# Side chains at the interface of a SUS1 minibinder

The target was the transcription and mRNA export factor SUS1, from Dikarya.

Target sequence: MSTNNSTQQQDELDQIKSKIQDNLISSGNYDIINKQLKLQLYESGWYDKVSQIASRELMDHQQEVNSSNSNSSNSNKKNELTFDQLFAFVKPKAEELVPNEVKQDILNRITKYLDDIIQ

Starting binder: VSNLSRSQRRRLIRELFGEFLSKAKKVVAGLVFVALRRRLLELKGEEVSDEDDFAAFRAYLAA

Predicted complex (target, then binder):
Amino acid sequence: MSTNNSTQQQDELDQIKSKIQDNLISSGNYDIINKQLKLQLYESGWYDKVSQIASRELMDHQQEVNSSNSNSSNSNKKNELTFDQLFAFVKPKAEELVPNEVKQDILNRITKYLDDIIQ
Amino acid sequence: VSNLSRSQRRRLIRELFGEFLSKAKKVVAGLVFVALRRRLLELKGEEVSDEDDFAAFRAYLAA
Repeated sequence: MSTNNSTQQQDELDQIKSKIQDNLISSGNYDIINKQLKLQLYESGWYDKVSQIASRELMDHQQEVNSSNSNSSNSNKKNELTFDQLFAFVKPKAEELVPNEVKQDILNRITKYLDDIIQ
Repeated sequence: VSNLSRSQRRRLIRELFGEFLSKAKKVVAGLVFVALRRRLLELKGEEVSDEDDFAAFRAYLAA
């Protein structure tokens, strides 16, 4: 038995974790779990809520542009919401909207995968 | 990969779940990216196909 249990244990766990991550990717299980993530987000109404947030923000900014600079039909984008600004606004809200049921399903899938590999 | 204690297994699950959630945040961000890109193109009067959404999604993930 090794006398450096803490160091050996950490090295073994890191090697096992890396091998499991490589296997998840090479076996296609990451792709499967990501597809399920997308499907469950869609079925939970997450896409609809994200679309509503984005449309409201675009509408609010369009109203501000219309009130102060409505003849900017040339779209120089100095008065319009840039894509990066809209994305930065929506992204954290969309991440918070991910249902706990979806997160739990992902956890269950990872746990089951580990049960299948470790056993 | 068979000699894991209960505490080691729980730690692996926690770490793998955390790392997957980190990668899943990029997938969620990619879905946001595609939804916003579609909305902006539609406002310009452009039609957006499913293939165009898929290409934008893959491009976002590759960055």

Every structure and every verdict on binding here came from a computed prediction, and none from measurement.

## The middle and N-terminal end of helix 1

In step 1, grafting A29S and L31R onto the starting design loosened its predicted grip. Binder Ala29 had rested against target Lys91, and binder Leu31 against target Trp46. The variant could not be placed reliably; putting a charge into a hydrophobic contact may have hurt, but neither mutation was isolated. The start remained the parent, the best design so far.

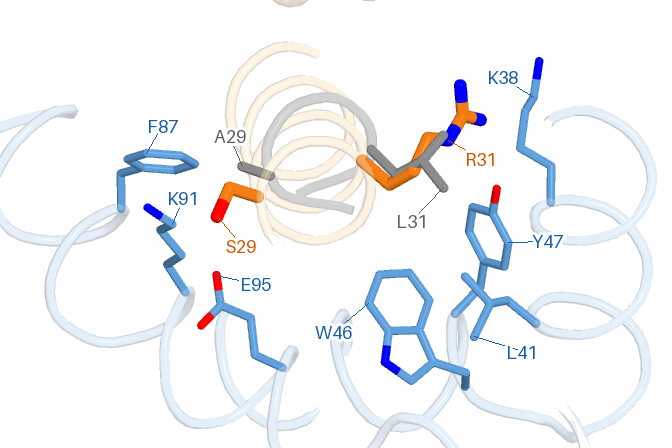
L31R and A29S laid onto the parent's pose near target Trp46 and Lys91, with old side chains gray, new ones orange and target residues blue. Dashes in these pictures mark polar contacts in a single prediction; the discussion ignores those that don't recur across predictions.

Step 2 tested L12F with E19Y, and the result was a looser predicted binder than the parent. Binder Leu12 had touched target Leu13 and Lys17, while binder Glu19 had formed a salt bridge to target Lys17 and a hydrogen bond to target Gln21. No dependable pose emerged, though a neutral tyrosine could not have kept that bridge.

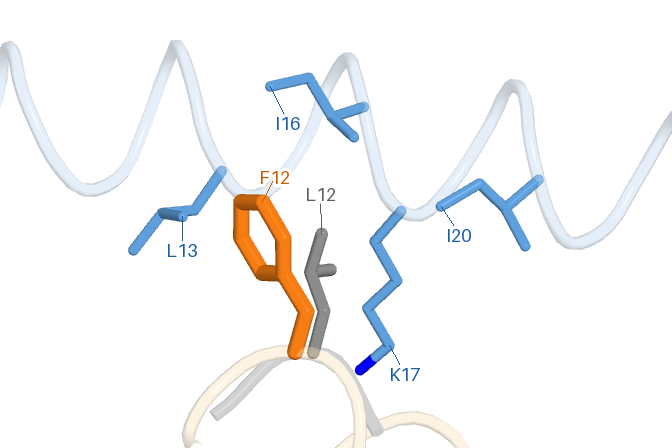
L12F beside target Leu13, Ile16, Lys17 and Ile20.

Introduced in step 3, L4M and L12W compromised the predicted affinity. They replaced the binder leucines lying against target Ile118 and target Leu13, respectively, and the pose was again uncertain. Both aromatic substitutions at binder position 12 suggested limited room, although each came with another mutation.

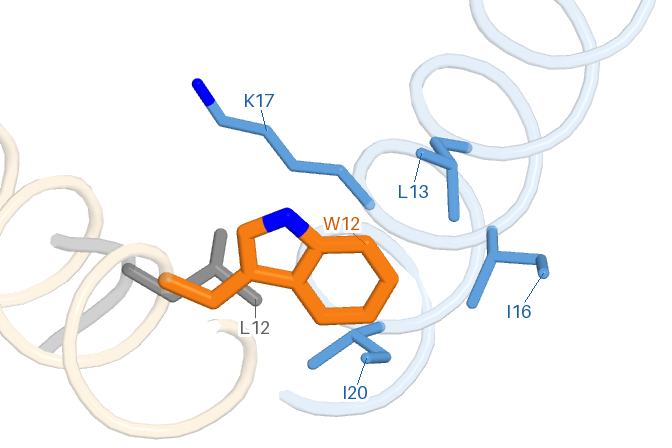
L12W beside target Leu13, Ile16, Lys17 and Ile20.

## Along helix 1 and into helix 2

In step 4, adding L40Y to the parent left its modelled grip about the same, and the mutation was not kept. Binder Leu40 had spanned target Leu58 and Phe83, whereas the tyrosine held only Phe83. New contacts from binder Phe33 to target Phe87 and binder Arg37 to target Phe83 may have compensated.

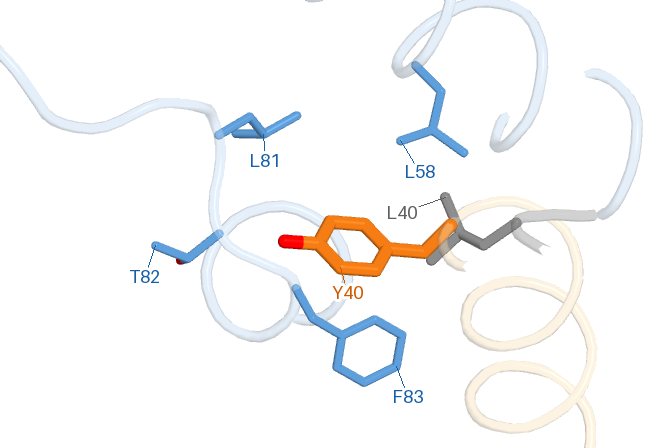
L40Y near target Leu58 and Phe83.

Step 5 paired Q8F with V32L, giving a binder expected to hold less tightly than the parent. Binder Gln8 had leaned on target Leu13, and binder Val32 had sat among target Trp46, Phe87 and Val90. Leucine branches farther out than valine and may have fitted poorly, but without a trustworthy pose the cause stayed open.

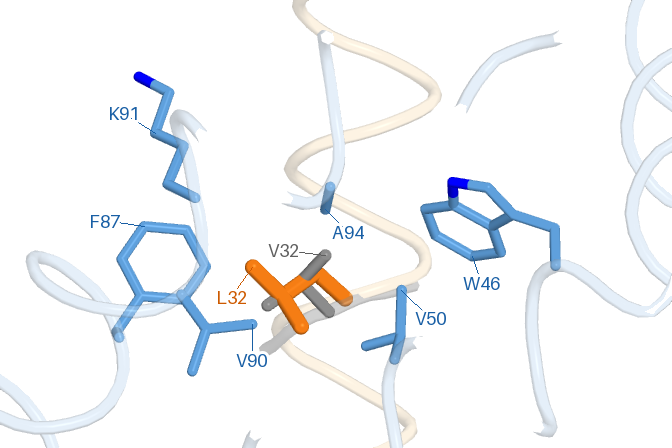
V32L among target Trp46, Phe87 and Val90.

With A24K and F33V in step 6, computed affinity fell. Binder Ala24 had only grazed target Leu37, and binder Phe33 had lain against target Phe83. The variant's placement was unresolved; either a charge beside leucine or the loss of an aromatic contact could have been responsible.

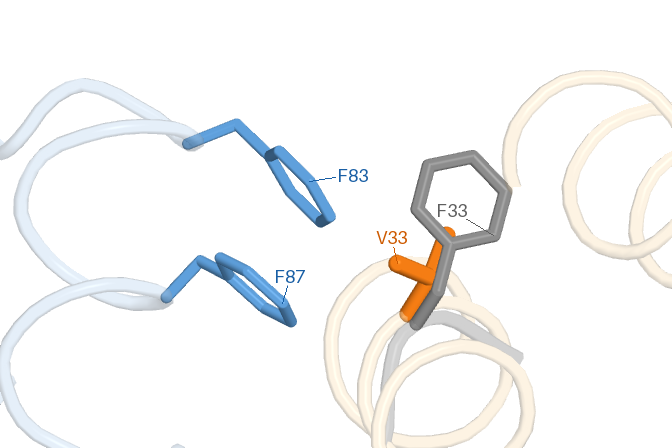
F33V beside target Phe83 and Phe87.

In step 7, grafting L16R onto the parent weakened its predicted hold. Binder Leu16 had nestled among target Lys17, Ile20, Gln21 and Leu114. There was no reliable new pose, but arginine probably suited neither the hydrophobic neighbours nor the positively charged lysine.

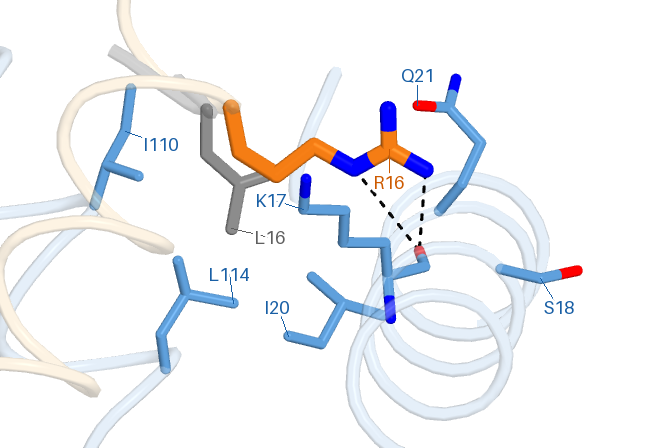
L16R among target Lys17, Ile20, Gln21 and Leu114.

Step 8 evaluated D52E, which was predicted to bind about as tightly as the parent. Neither acid at this helix 2 position made steady contact with the target. Binder Val28 gained a contact with target Glu95 to no evident benefit, and the start remained the parent.

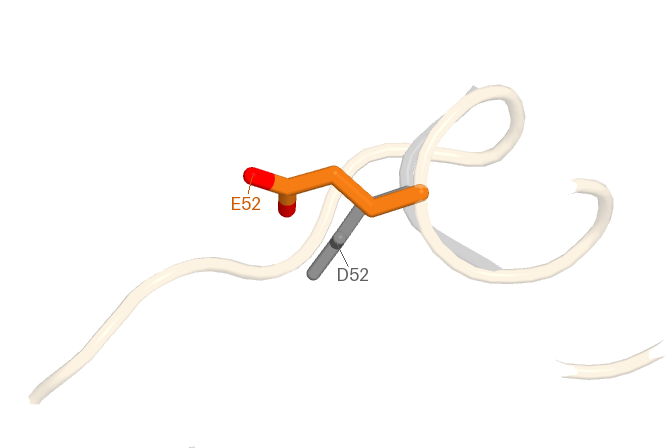
D52E, with no target residue near enough to draw.

## The centre of helix 1 and the N-terminus

Introduced in step 9, F17G improved the predicted affinity and was carried forward. Binder Phe17 had pressed against target Ile106, Leu107 and Ile110, whereas glycine scarcely reached the target. Binder Arg9 and Leu12 now met target Ile118, and binder Leu21 met target Leu107, though some contacts were lost, including that of binder Leu4. Glycine usually destabilizes a helix, so the gain suggested that the ring had hindered seating.

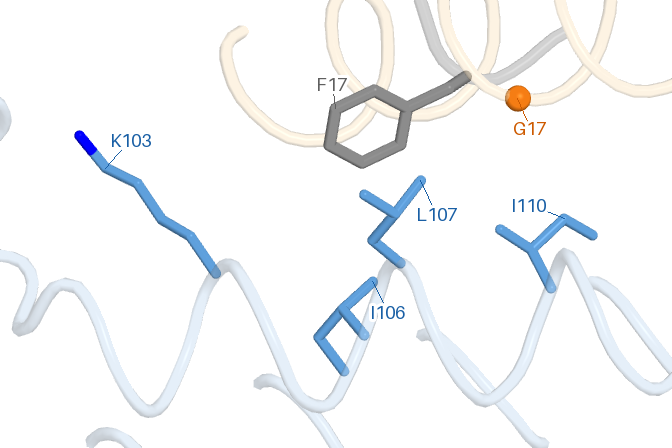
F17G facing target Ile106, Leu107 and Ile110.

In step 10, adding K23R and L43S tightened the modelled grip, and both were kept. Binder Arg23 settled against target Tyr30, which the lysine had only brushed, while binder Ser43 gave up a marginal contact with target Leu58. Binder Arg9 gained a hydrogen bond to the backbone of target Asp115, and binder Phe20 exchanged target Ile106 for Tyr113. The credit could not be divided.

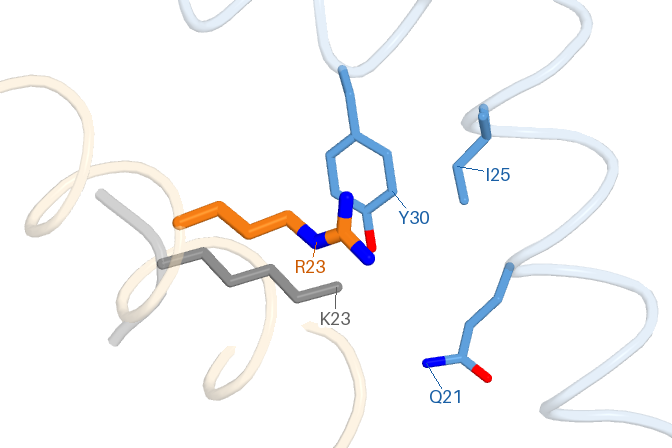
K23R near target Gln21, Ile25 and Tyr30.

Step 11 combined G17F with V28Y and produced a far looser predicted binder. Binder Phe17 regained its old contacts, while binder Tyr28 left target Trp46 for Leu37, Leu41 and Val98. The new contacts with target Tyr113 and the Asp115 backbone disappeared. Step 9 pointed to the phenylalanine as one cause, though the bulky tyrosine may have contributed.

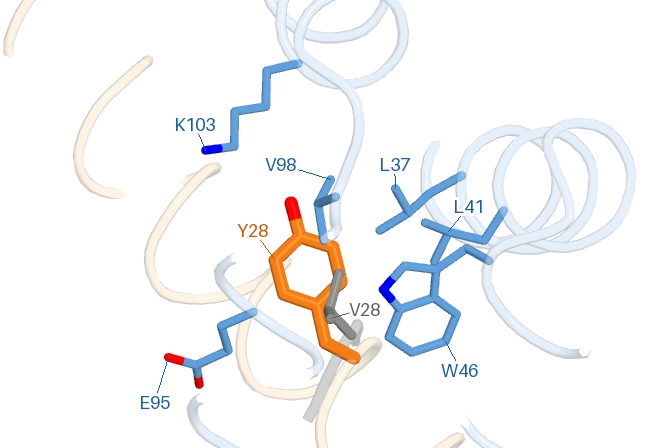
V28Y among target Leu37, Leu41, Trp46 and Val98.

Introduced together in step 12, V1Y and E15K severely compromised computed affinity. Binder Val1 had hardly touched target Gln119, but binder Glu15 had formed a salt bridge with target Lys17. Charge reversal was the likelier culprit, although the paired mutations and an uncertain pose left that unproven.

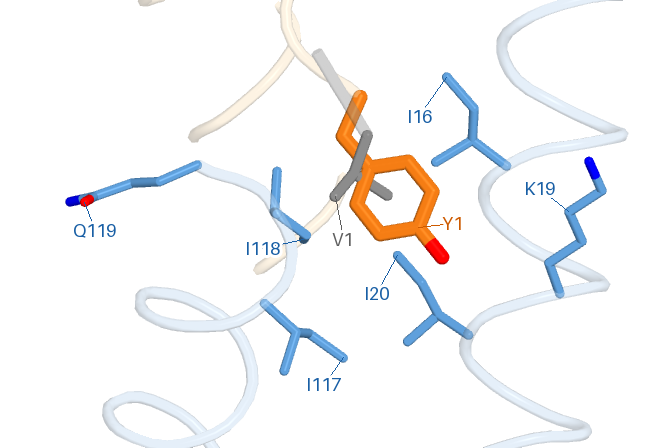
V1Y near target Ile16, Ile118 and Gln119.

In step 13, grafting I13T, A24L and A29T onto the parent greatly loosened its predicted grip. Binder Leu24 reached target Leu37 and Ile106, and binder Thr29 hydrogen-bonded to target Glu95. However, binder Thr13 lost the isoleucine's packing against target Leu114 and Asp115, and binder Arg9 and Phe20 lost the same contacts as in step 11. These losses apparently outweighed the gains.

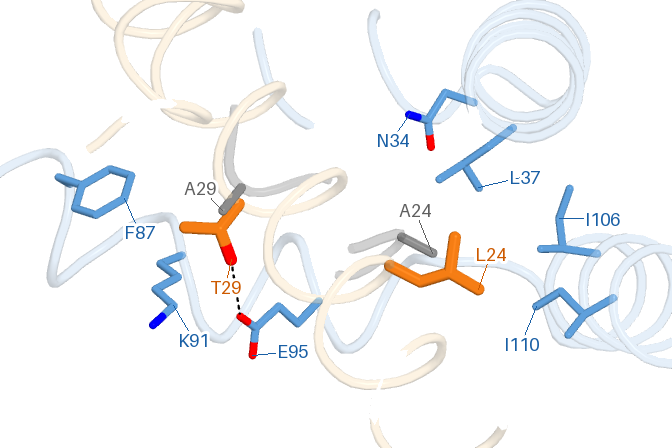
A29T and A24L with target Leu37, Lys91, Glu95 and Ile106.

## Around target Phe83, Lys91 and Asp115

Step 14 returned to L40Y, which gave a tighter predicted binder and a new parent. Compared with leucine, binder Tyr40 kept target Phe83, added Thr82 and Leu86, and hydrogen-bonded to the backbone of target Leu81. Binder Ser43 took over the contact with target Leu58. The contrast with step 4 suggested that the intervening mutations, perhaps L43S, had let the ring settle differently.

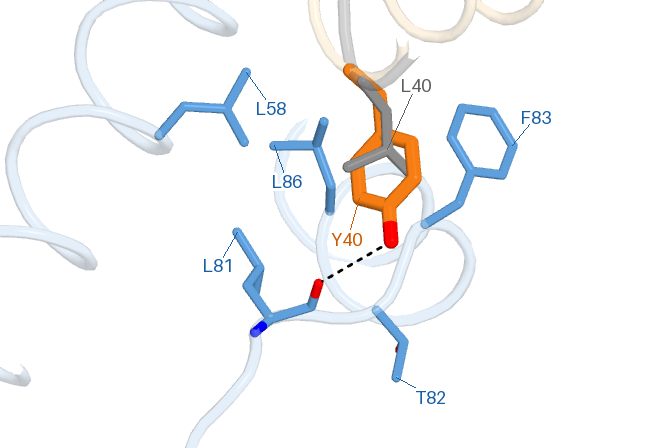
L40Y with target Leu58, Leu81, Thr82, Phe83 and Leu86.

With A29D in step 15, predicted affinity was roughly conserved, and the parent stayed. Binder Ala29 had made only glancing contacts. The aspartate formed a salt bridge with target Lys91 but also approached target Glu95, so attraction and repulsion may have cancelled.

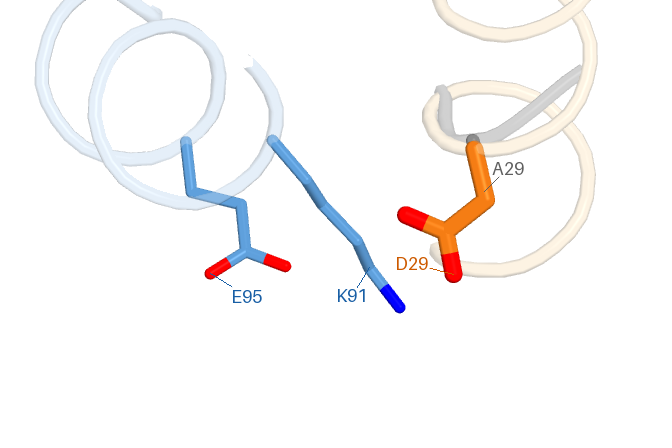
A29D beside target Lys91 and Glu95.

In step 16, putting Y40R into the parent loosened its modelled grip. Binder Arg40 kept the backbone hydrogen bond to target Leu81 but none of the ring's packing. The pose shifted, and distant binder Arg9 lost its bonds to the target backbone. The Leu81 bond alone therefore seemed insufficient.

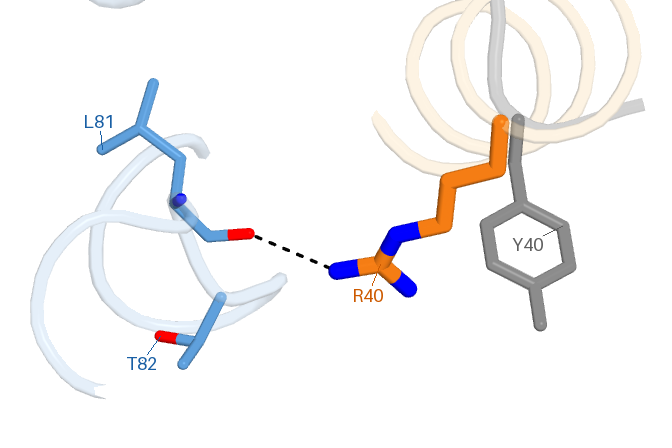
Y40R near target Leu81 and Thr82, with the parent laid onto the new pose.

Step 17 examined R9N, and the variant was a weaker predicted binder than the parent. Binder Arg9 had made a salt bridge with target Asp115 and hydrogen bonds to the backbone of target Asp115 and Ile118. Asparagine retained only the packing against Ile118, presumably lacking both the reach and the charge.

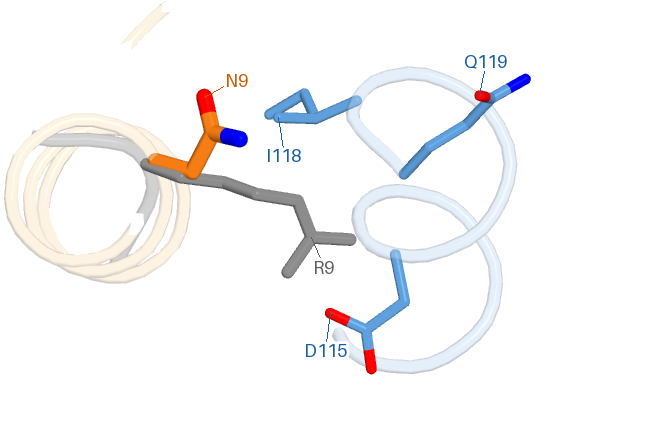
R9N beside target Asp115, Ile118 and Gln119.

## The hydrophobic face and helix 2

Introduced in step 18, L12V, V32I and L36A improved the computed affinity, and all were kept. Binder Ile32 retained the valine's contacts with target Trp46, Phe87, Lys91 and Ala94 and added Val90. Binder Val12 only skimmed the target, and binder Ala36 kept just target Phe83 and Leu86. Smaller side chains may have eased the fit while isoleucine filled space, but none was tested alone.

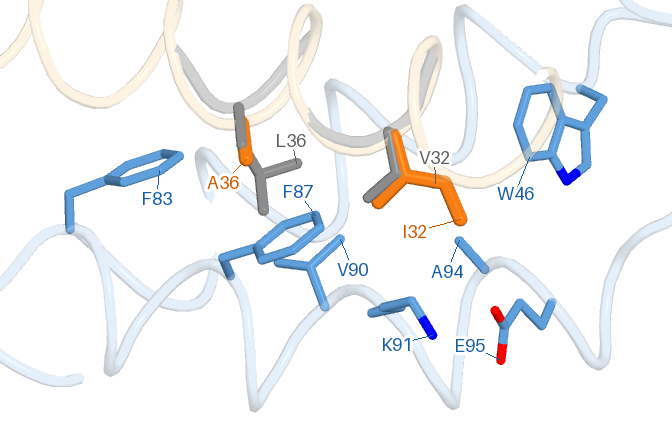
V32I and L36A among target Trp46, Phe83, Phe87 and Val90.

In step 19, grafting F54E onto the parent left its predicted grip essentially unchanged, and it was not kept. Binder Phe54 had lacked a steady contact, whereas the glutamate formed a salt bridge with target Lys38. Binder Val27 and Phe57 lost their packing against that lysine, possibly an even trade.

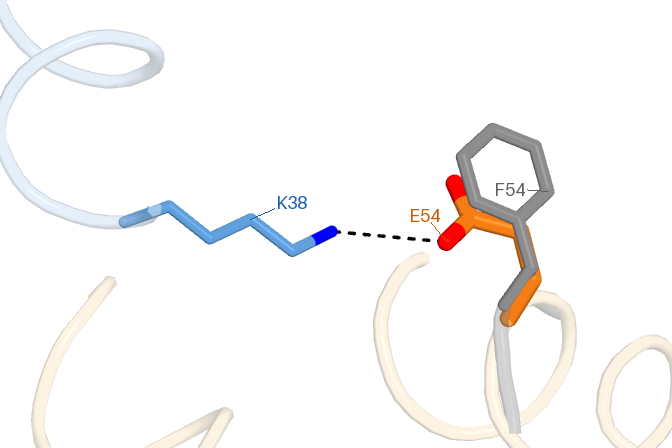
F54E beside target Lys38.

## What SUS1 wants from a binder

The best design came from step 18 and was predicted to bind far better than the start. It carried L12V, F17G, K23R, V32I, L36A, L40Y and L43S.

Final binder: VSNLSRSQRRRVIRELGGEFLSRAKKVVAGLIFVAARRRYLESKGEEVSDEDDFAAFRAYLAA

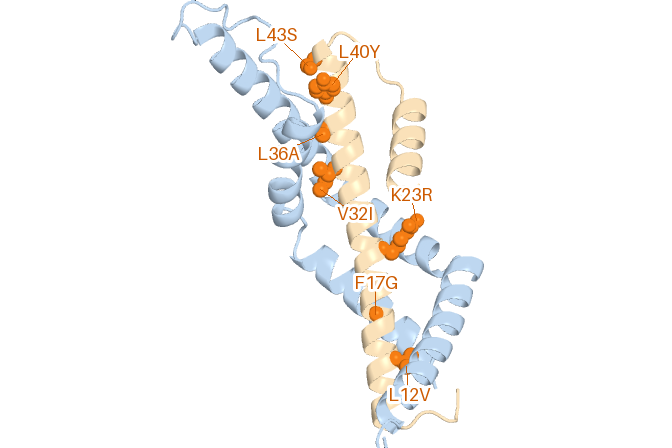
The final complex, with the target pale blue, the binder pale orange and side chains that differ from the start as orange spheres.

The predictions favored a long helix with a fitted hydrophobic face: binder Leu16 against target Ile20 and Leu114, binder Phe20 against target Tyr30 and Tyr113, and binder Leu31, Ile32 and Phe33 across target Trp46, Phe83 and Phe87. They also favored an anchor at each end. Arginine at binder position 9 engaged target Asp115 and the nearby backbone, while tyrosine at position 40 packed around target Phe83, helping only in the later background. Binder Glu15 and Glu19 supplied polar partners for target Lys17 and Gln21.

The predictions disfavored phenylalanine relative to glycine at binder position 17, arginine at 16 or 40, and asparagine at 9. Less certainly, because the mutations came in groups, they argued against aromatics at 12, a polar residue at 13 and positive charge at 15 or 31. Added salt bridges brought no predicted gain when they came with a nearby like charge or displaced existing packing.